# An antibody Fv against 2-oxoglutarate dehydrogenase E1

The surface covered by the starting antibody consisted of two helical stretches and the loops that follow them. One stretch offered small and hydrophobic side chains, while the other displayed a pair of arginines and a glutamate. The target was the 2-oxoglutarate dehydrogenase E1 component from Sphingomonas, and the sequence used may represent one domain of it.

Target sequence: MKLVDYLEAHSLTHEQFAGILGCSQPTVTRFVHGIRRPSRFLMRRIAEATGGVVTPNDFLDESPPPFQDPPRRHRRTAPGMATA

Starting antibody: VH: EVQLQESGPSLVKPSQTLSLTCSVTGDSVTRGLRSWIRKFPGNKLEYMGYIYSDGYIDYHPSLKSRISITRDTSKNQHYLQLSSVTTEDTATYYCANNGTGYWGEGTLVTVSA VL: DIVLTQSPATLSVTPGDSVSLSCRASQSIFMNLHWYQQKSHESPRLLIKYASTLQSGIPSRFSGSGSGTDFTLSINSVETEDFGMYFCQQSRDESRTFGGGTKLEIK

Predicted starting complex, target first:
């Protein structure tokens, strides 16, 4: 389950979930918007907090960027950082 | 429908290894955070260690030198081994899923000569 | 280790009373505080996770509040099935410490 869908289904704000993870609200907002992937530490805390319904695979970018370039084009989400 | 069941010997001799199995039904052992907890005489609870869905394991610092937690996804089980036991390891042992809050029924293990 | 101090140790009440149980952490644990109930001859049952989130299947007379170091479990209109032990437990660090418990008993 995507993190945004979990938060909506459980009526959790980004601020409330940040308190659960022990990180900042902007950090959760970045995770929800796909701007940054959670660190391995925060991924484990997310999995624990959601009972395992939000998994590392739910943060993978499955789509290539919208513009096609010559061969070897890659678009990667930056790795998450532990900040809390 | 979801059930966790501890199994293993109820009596272990000092210096031996205590080995317990948690059998999980109605859920995958890789889902959530799986843990072992023990309750001592006098109602004191202690988390012993836990295994994450990705296989990463954390142990309580006081037990690191003699504890091992493993799992077998094909059998849908996870395991506790505690080496070099003493009578102070006498407790009721539980397995649990931390995310769902489901615990097994517990099994009393007595360490006695 | 993060120490959790529960008070009172014993709380004697009549069914229908409303009660509050306290858990204090030795350092900030943010919202990483969970409440369990354990009745005689039963395994612990999760009531509240992450300070205030009611676990599925738990009656709405249970509620949790607090963050940081001071946390409260409240029971509105205690019922006879509510008597037993109540434990808080933190998940901020690897020790995942339990409190010493509060016994809720009939007056």
């Amino acid at each position: 389950m995507k993190l945004v869908d979990y938060l909506e289904a459980h009526s959790l704000t980004h601020e409330q979930f940040a308190g659960i993870l022990g990180c900042s609200q902007p950090t959760v907002t970045r995770f929800v918007h796909g701007i940054r992937r959670p660190s391995r530490f925060l991924m484990r805390r997310i999995a624990e907090a959601t009972g395992g319904v939000v998994t590392p695979n739910d943060f993978l970018d499955e789509s290539p960027p919208p513009f096609q370039d010559p061969p070897r084009r890659h678009r990667r989400t930056a790795p998450g950082m532990a900040t809390a | 429908e979801v059930q966790l069941q501890e199994s293993g010997p109820s009596l272990v001799k000092p210096s031996q290894t205590l080995s317990l199995t948690c059998s999980v039904t109605g859920d995958s052992v890789t889902r959530g955070l799986r843990s072992w907890i023990r309750k001592f005489p006098g109602n004191k609870l202690e988390y012993m260690g836990y295994i994450y869905s990705d296989g990463y394991i954390d142990y309580h610092p006081s037990l690191k030198s003699r504890i091992s937690i493993t799992r077998d996804t094909s059998k849908n089980q996870h395991y506790l081994q505690l080496s070099s036991v003493t009578t102070e390891d006498t407790a009721t042992y539980y397995c649990a899923n931390n995310g769902t809050g489901y615990w097994g029924e517990g099994t009393l293990v007595t360490v006695s000569a | 280790d993060i120490v959790l101090t529960q008070s009172p140790a014993t709380l004697s009440v009549t069914p229908g009373d409303s009660v509050s149980l306290s858990c204090r952490a030795s350092q900030s644990i943010f919202m990483n505080l969970h409440w369990y109930q354990q009745k005689s001859h039963e395994s612990p049952r999760l009531l509240i996770k992450y300070a205030s989130t009611l676990q599925s299947g738990i009656p709405s007379r249970f509620s949790g509040s607090g963050s940081g170091t001071d946390f409260t479990l409240s029971i509105n209109s205690v019922e006879t099935e509510d008597f037993g032990m109540y434990f808080c437990q933190q998940s901020r660090d690897e020790s995942r410490t339990f409190g010493g418990g509060t016994k809720l008993e009939i007056k």

All structures and binding outcomes described here were computed, not measured. Antibody residues carry the prefix H: (heavy chain) or L: (light chain), and unprefixed residues belong to the target. Numbering runs sequentially along each chain rather than following an antibody scheme. Each step altered the best design so far, called the parent, and a variant was carried forward only if it improved on that parent.

## The charged helix and its neighbours

Step 1 combined H:D54E with L:F30G. The aspartate had formed a salt bridge with R44, and the phenylalanine had rested against G22. These changes yielded a far looser predicted binder, with no reliable placement on the target. Glutamate keeps the charge but reaches further, which may have spoiled the bridge, while glycine removed an entire packing surface. Either could have been responsible.

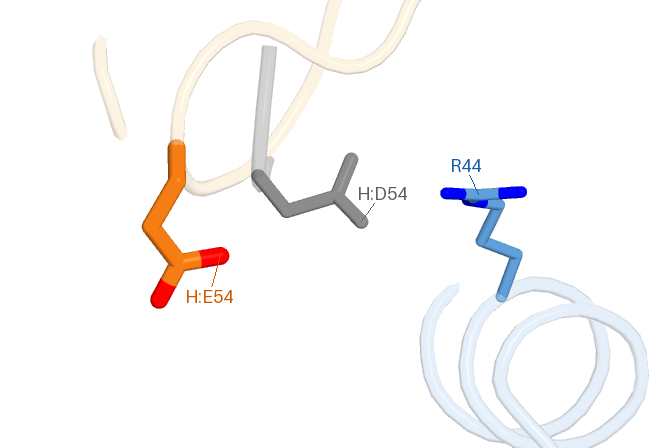
H:D54E near R44, overlaid on the parent's pose, with the old side chain gray, the new one orange and target residues blue. Each close-up shows one of several predicted models, with close polar atoms joined by dashes; some don't hold up in repeat predictions, and the text doesn't count them.

Step 2 introduced L:N32H and L:R92K. The asparagine had hydrogen-bonded to R45, and the arginine had held its positive charge near that same residue. The modelled interaction lost strength against the parent, and its geometry was uncertain. Lysine would not have relieved the charge repulsion, and histidine may have been too bulky for the asparagine's place.

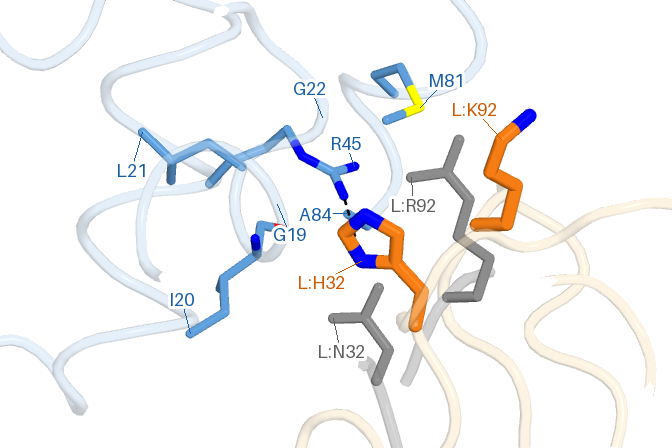
L:N32H and L:R92K with G19, I20, G22 and R45.

Step 3 paired H:L33N, at a leucine lying against E48, with L:N32W, again replacing the hydrogen-bond partner of R45. Relative to the parent, predicted binding was much weaker. No dependable complex emerged, but crowding by the large tryptophan ring was a plausible cause.

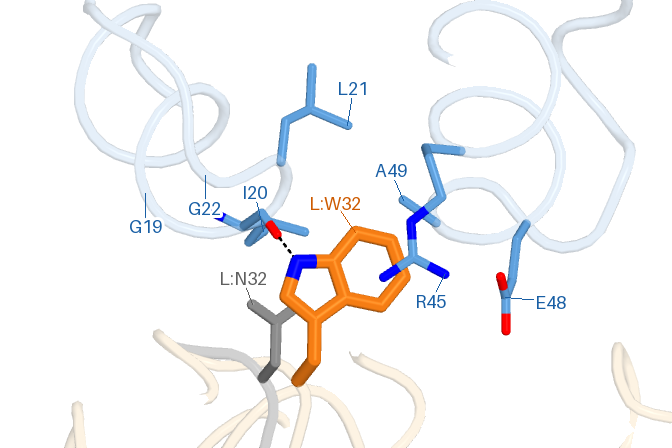
L:N32W among G19, I20, G22, R45 and E48.

Step 4 made H:R31S and H:L33S. The arginine had only grazed G51 and V53, whereas the leucine had pressed on E48. With both serines, the antibody was expected to bind about as tightly as before, so the parent was retained. H:S31 made no lasting contact, H:S33 just brushed E48, and L:R92 gained a hydrogen bond to the backbone of G22. Neither original side chain seemed essential, although the new bond may have offset a loss.

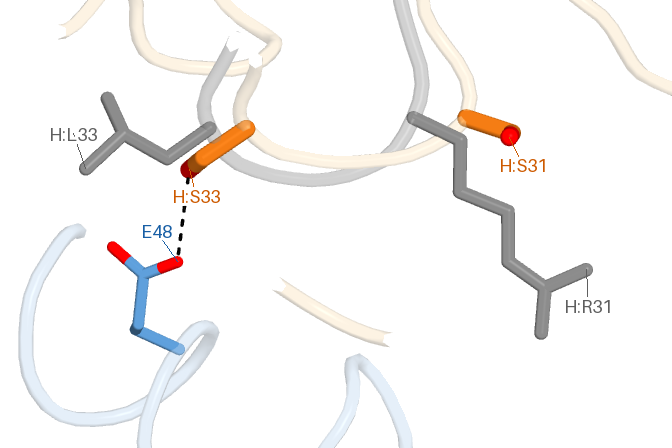
H:R31S and H:L33S near E48, with the old binder overlaid on the new pose.

## The tyrosine contacts and nearby loops

Step 5 brought together L:Y50F and L:R92N. The tyrosine had covered I20 and A49, and the arginine had sat beside R45. The pair gave a much looser binder in the prediction, without a well-defined pose. The contacts did not explain this, since the ring remained and a repulsive charge was gone. The tyrosine hydroxyl or the long arginine side chain may have mattered in some less obvious way.

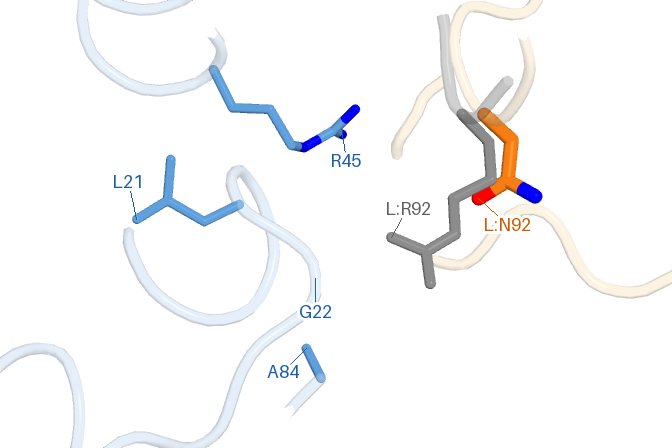
L:R92N beside L21, G22 and R45.

Step 6 applied H:L33T and L:N32Y, replacing the leucine on E48 and the asparagine bonded to R45. The computed interaction lost a great deal of strength, and the antibody could not be placed with confidence. Because serine had been tolerated at H:33, suspicion fell mainly on L:32, where histidine, tryptophan and tyrosine had now all accompanied losses.

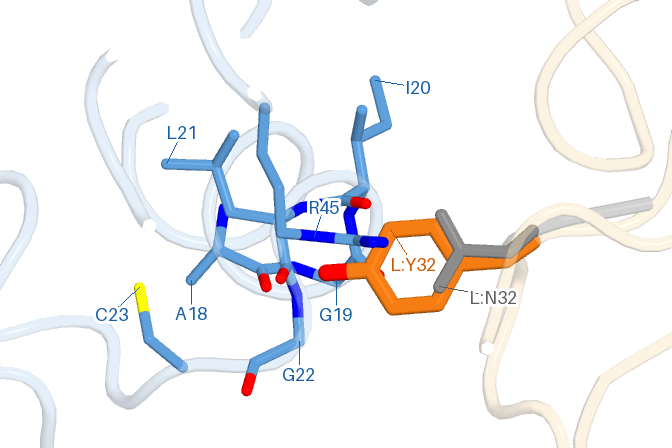
L:N32Y with G19, I20, G22 and R45.

Step 7 made H:Y52D and H:Y56S, at two tyrosines that had both leaned on R44. Predicted binding was far weaker than the parent's, and no trustworthy arrangement was found. Aromatic rings suit arginine because they can lie along its chain and its flat, charged end. An added negative charge apparently could not make up for removing both.

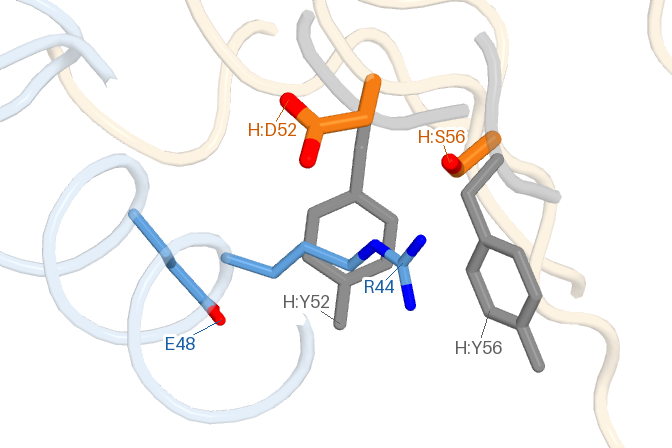
H:Y52D and H:Y56S near R44 and E48.

Step 8 combined H:G32V, at a glycine in light contact with G51 and G52, with L:R92F, next to R45. The variant was expected to bind much less tightly, and its position remained unresolved. Valine may have strained a loop that relied on glycine's flexibility, or phenylalanine may have fitted poorly beside R45.

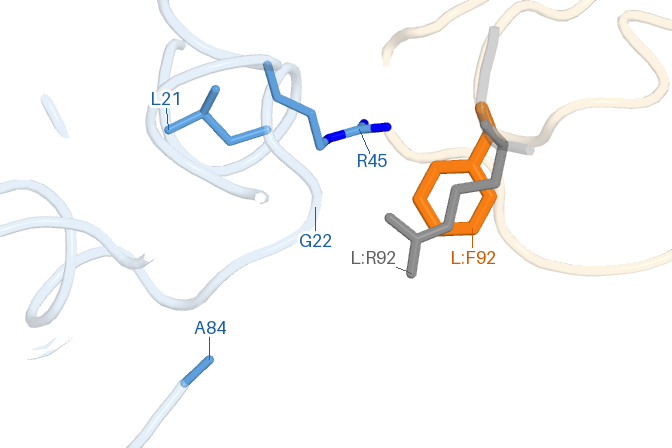
L:R92F beside L21, G22 and R45.

## Around E48 and the glycine loop

Step 9 introduced H:G99F and L:N32P. The glycine, in CDR-H3, had only skimmed E48 and G51, while the asparagine had supplied the hydrogen bond to R45. These changes yielded a tighter predicted binder, which became the new parent.

H:F99 spread across A47, E48, G51 and G52. L:P32 gave up the hydrogen bond and lightly touched G19 and I20, and its neighbour L:M31 gained packing against I20. Glycines leave the target's backbone exposed, so the flat ring probably found a surface it could cover closely. Proline, more compact than the aromatic residues tried at L:32, may have steadied CDR-L1 without crowding it. The contribution of each change could not be separated.

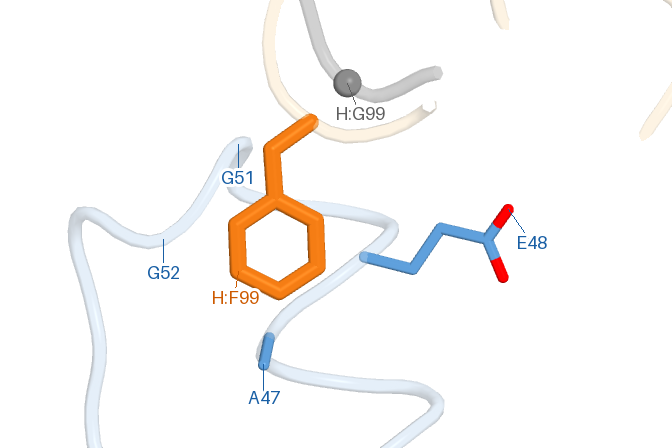
H:G99F with A47, E48, G51 and G52.

Step 10 paired H:Y56M with L:Y50L, replacing the rings on R44 and on I20 and A49, respectively. The modelled interaction lost much of the new parent's strength and had no settled geometry. Both replacements were hydrophobic, suggesting that at least one site needed a tyrosine's shape or hydroxyl as well.

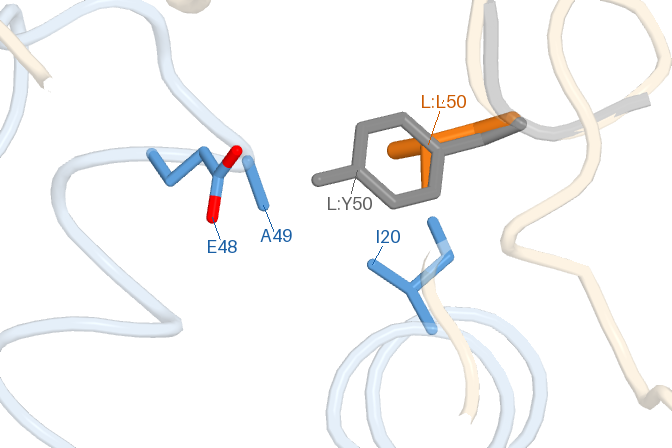
L:Y50L near I20, E48 and A49.

Step 11 made H:F99L together with L:Y50L. The phenylalanine had covered the patch from A47 to G52, and the tyrosine had lain over I20 and A49. Against the parent, computed binding was far weaker, with no credible pose. Branched leucine probably matched one or both shallow surfaces less well than a flat ring.

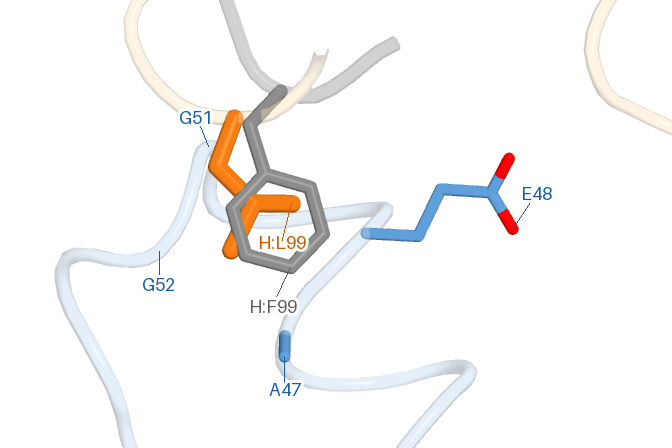
H:F99L with A47, E48, G51 and G52.

Step 12 combined L:F30H with the framework change L:K49F. In this parent, the phenylalanine made only glancing contact with G19, as did the lysine with A49. The variant was expected to bind much less tightly and could not be positioned reliably. Such slight contacts did not account for the loss, though a new ring next to L:Y50 might have disturbed that residue.

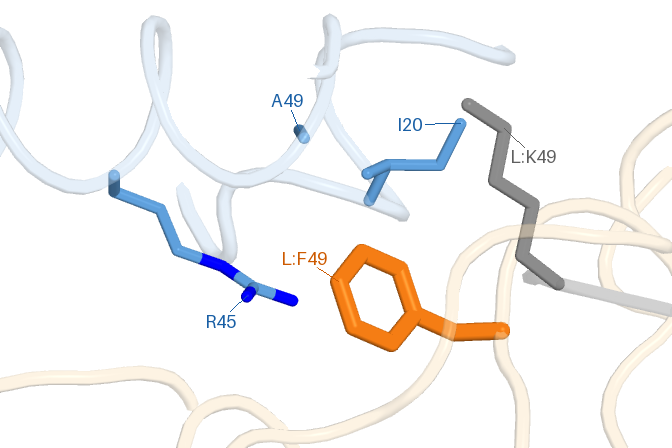
L:K49F near I20, R45 and A49.

Step 13 joined H:F99L, at the ring over the glycine loop, to L:R96K, at an arginine that formed a salt bridge with E48. The result was a far looser predicted binder with an uncertain placement. Lysine kept the charge but lacked the forked end with which arginine grips a carboxylate, so both changes may have weakened the hold on E48.

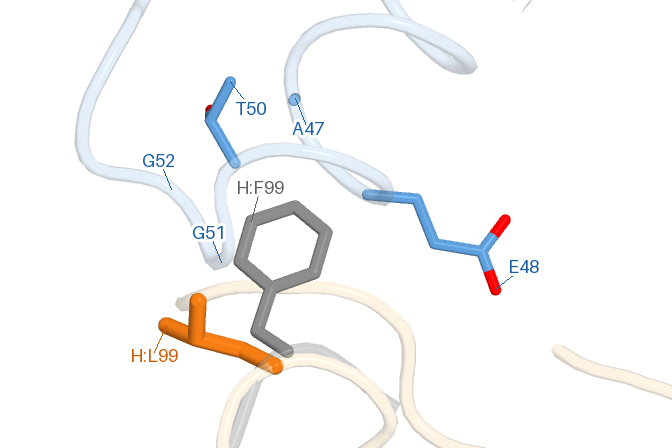
H:F99L with A47, E48, T50, G51 and G52.

## The light-chain loops and their heavy-chain neighbours

Step 14 applied H:L33V and L:Y50I, altering the leucine against E48 and the tyrosine over I20 and A49. The predicted interaction lost strength sharply, leaving no clear binding arrangement. Given the earlier tolerance of serine at H:33, the tyrosine was the likelier cause. Phenylalanine, leucine and isoleucine at L:50 had all appeared in much weaker variants.

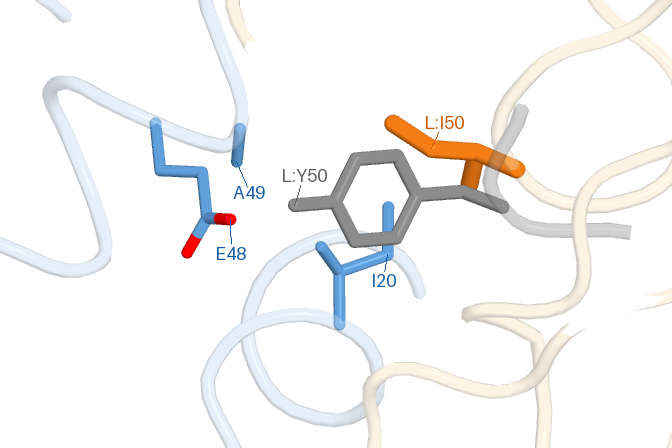
L:Y50I near I20, E48 and A49.

Step 15 made L:R92S and L:R96F in CDR-L3. The first arginine now only brushed R45, while the second paired with E48. Compared with the parent, modelled binding was much weaker, and the pose was doubtful. Leaving E48 beside a nonpolar ring without its charged partner offered the simplest explanation.

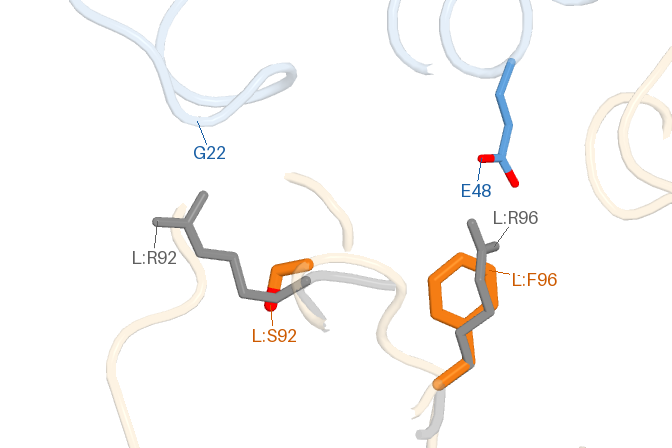
L:R92S and L:R96F with G22 and E48.

Step 16 combined H:Y52D with H:F99L, removing one ring from R44 and another from the patch between A47 and G52. The antibody was expected to bind far less tightly, and no convincing complex was obtained. Each change had already featured in a large loss, consistent with a need for aromatic packing, but neither had been tested alone.

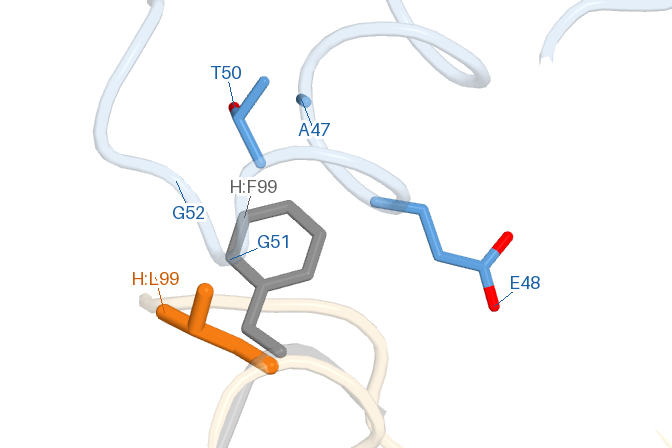
H:F99L with A47, E48, T50, G51 and G52.

Step 17 introduced L:R92Y and L:R96Y, replacing the arginine near R45 and the one bridged to E48. These changes yielded a much looser predicted binder whose orientation was unclear. Tyrosine can donate a hydrogen bond to glutamate but cannot balance its charge, so the missing salt bridge was again a likely factor.

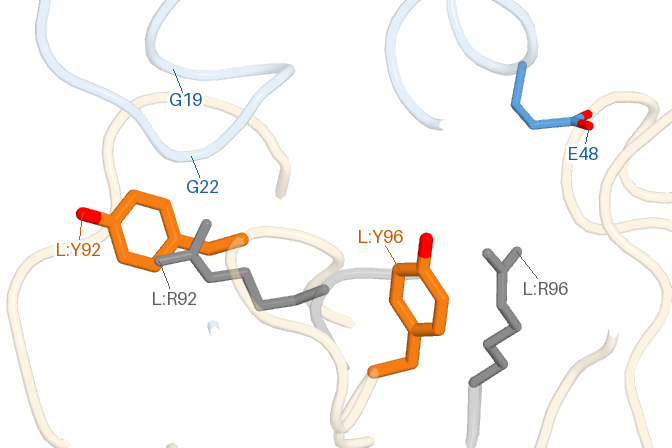
L:R92Y and L:R96Y with G19, G22 and E48.

Step 18 paired L:F30R with L:M31L in CDR-L1. The phenylalanine had scarcely reached G19, and the methionine had rested on I20. The modelled interaction gained strength over the parent, and both changes were kept.

L:R30 lay against G19 and hydrogen-bonded to the backbone of C23, while L:L31 covered Q16, G19 and I20. L:R92 again came close to the like charge of R45. Arginine probably offered a reach that glycine and histidine had lacked at L:30, and leucine appeared to fit the helix face more broadly than methionine. Either or both could have produced the gain.

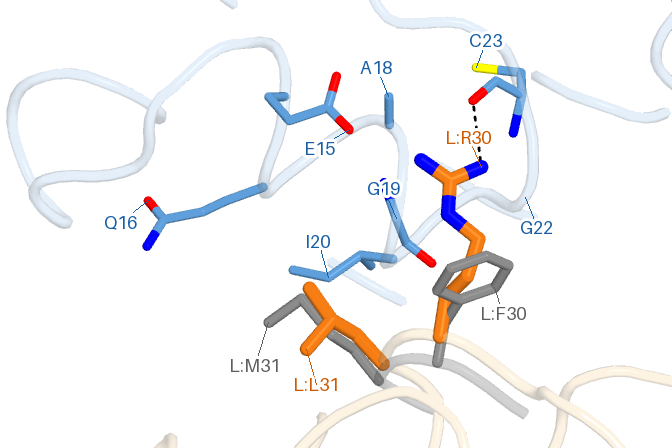
L:F30R and L:M31L with Q16, G19, I20 and C23.

## The interface as a whole

The best design carried H:G99F, L:F30R, L:M31L and L:N32P. It was predicted to bind far better than the starting antibody, although confidence in its interface was only moderate.

Final antibody: VH: EVQLQESGPSLVKPSQTLSLTCSVTGDSVTRGLRSWIRKFPGNKLEYMGYIYSDGYIDYHPSLKSRISITRDTSKNQHYLQLSSVTTEDTATYYCANNFTGYWGEGTLVTVSA VL: DIVLTQSPATLSVTPGDSVSLSCRASQSIRLPLHWYQQKSHESPRLLIKYASTLQSGIPSRFSGSGSGTDFTLSINSVETEDFGMYFCQQSRDESRTFGGGTKLEIK

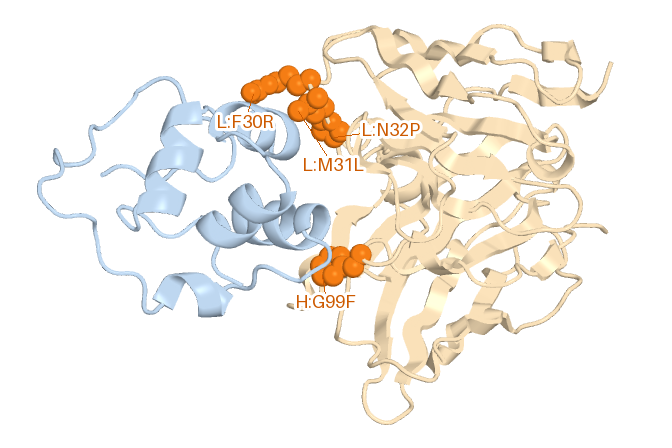
The final complex, with the target pale blue, the binder pale orange and side chains that differ from the start shown as orange spheres.

Since every step made two changes, the preferences at individual positions remained inferences. On the charged helix, the predictions favored surrounding R44 with the rings of H:Y52 and H:Y56 and the short acid H:D54, and pairing E48 with arginine at L:96. They favored flat aromatic cover on the shallow patches: phenylalanine at H:99 over A47, E48, G51 and G52, and tyrosine at L:50 over I20 and A49. On the other helix, they favored a long hydrogen-bond donor at L:30 to reach the C23 backbone, leucine at L:31 against Q16, G19 and I20, and compact proline at L:32.

The predictions argued against bulky aromatics at L:32, exchanging the interface rings for aliphatic or small polar residues, and altering either salt bridge, even with the charge preserved. H:31 and H:33 appeared more forgiving. L:R92 looked unfavorable beside R45, yet it made a backbone hydrogen bond with that residue in the final model, and no variant replacing it improved predicted binding, so the results favored leaving it in place.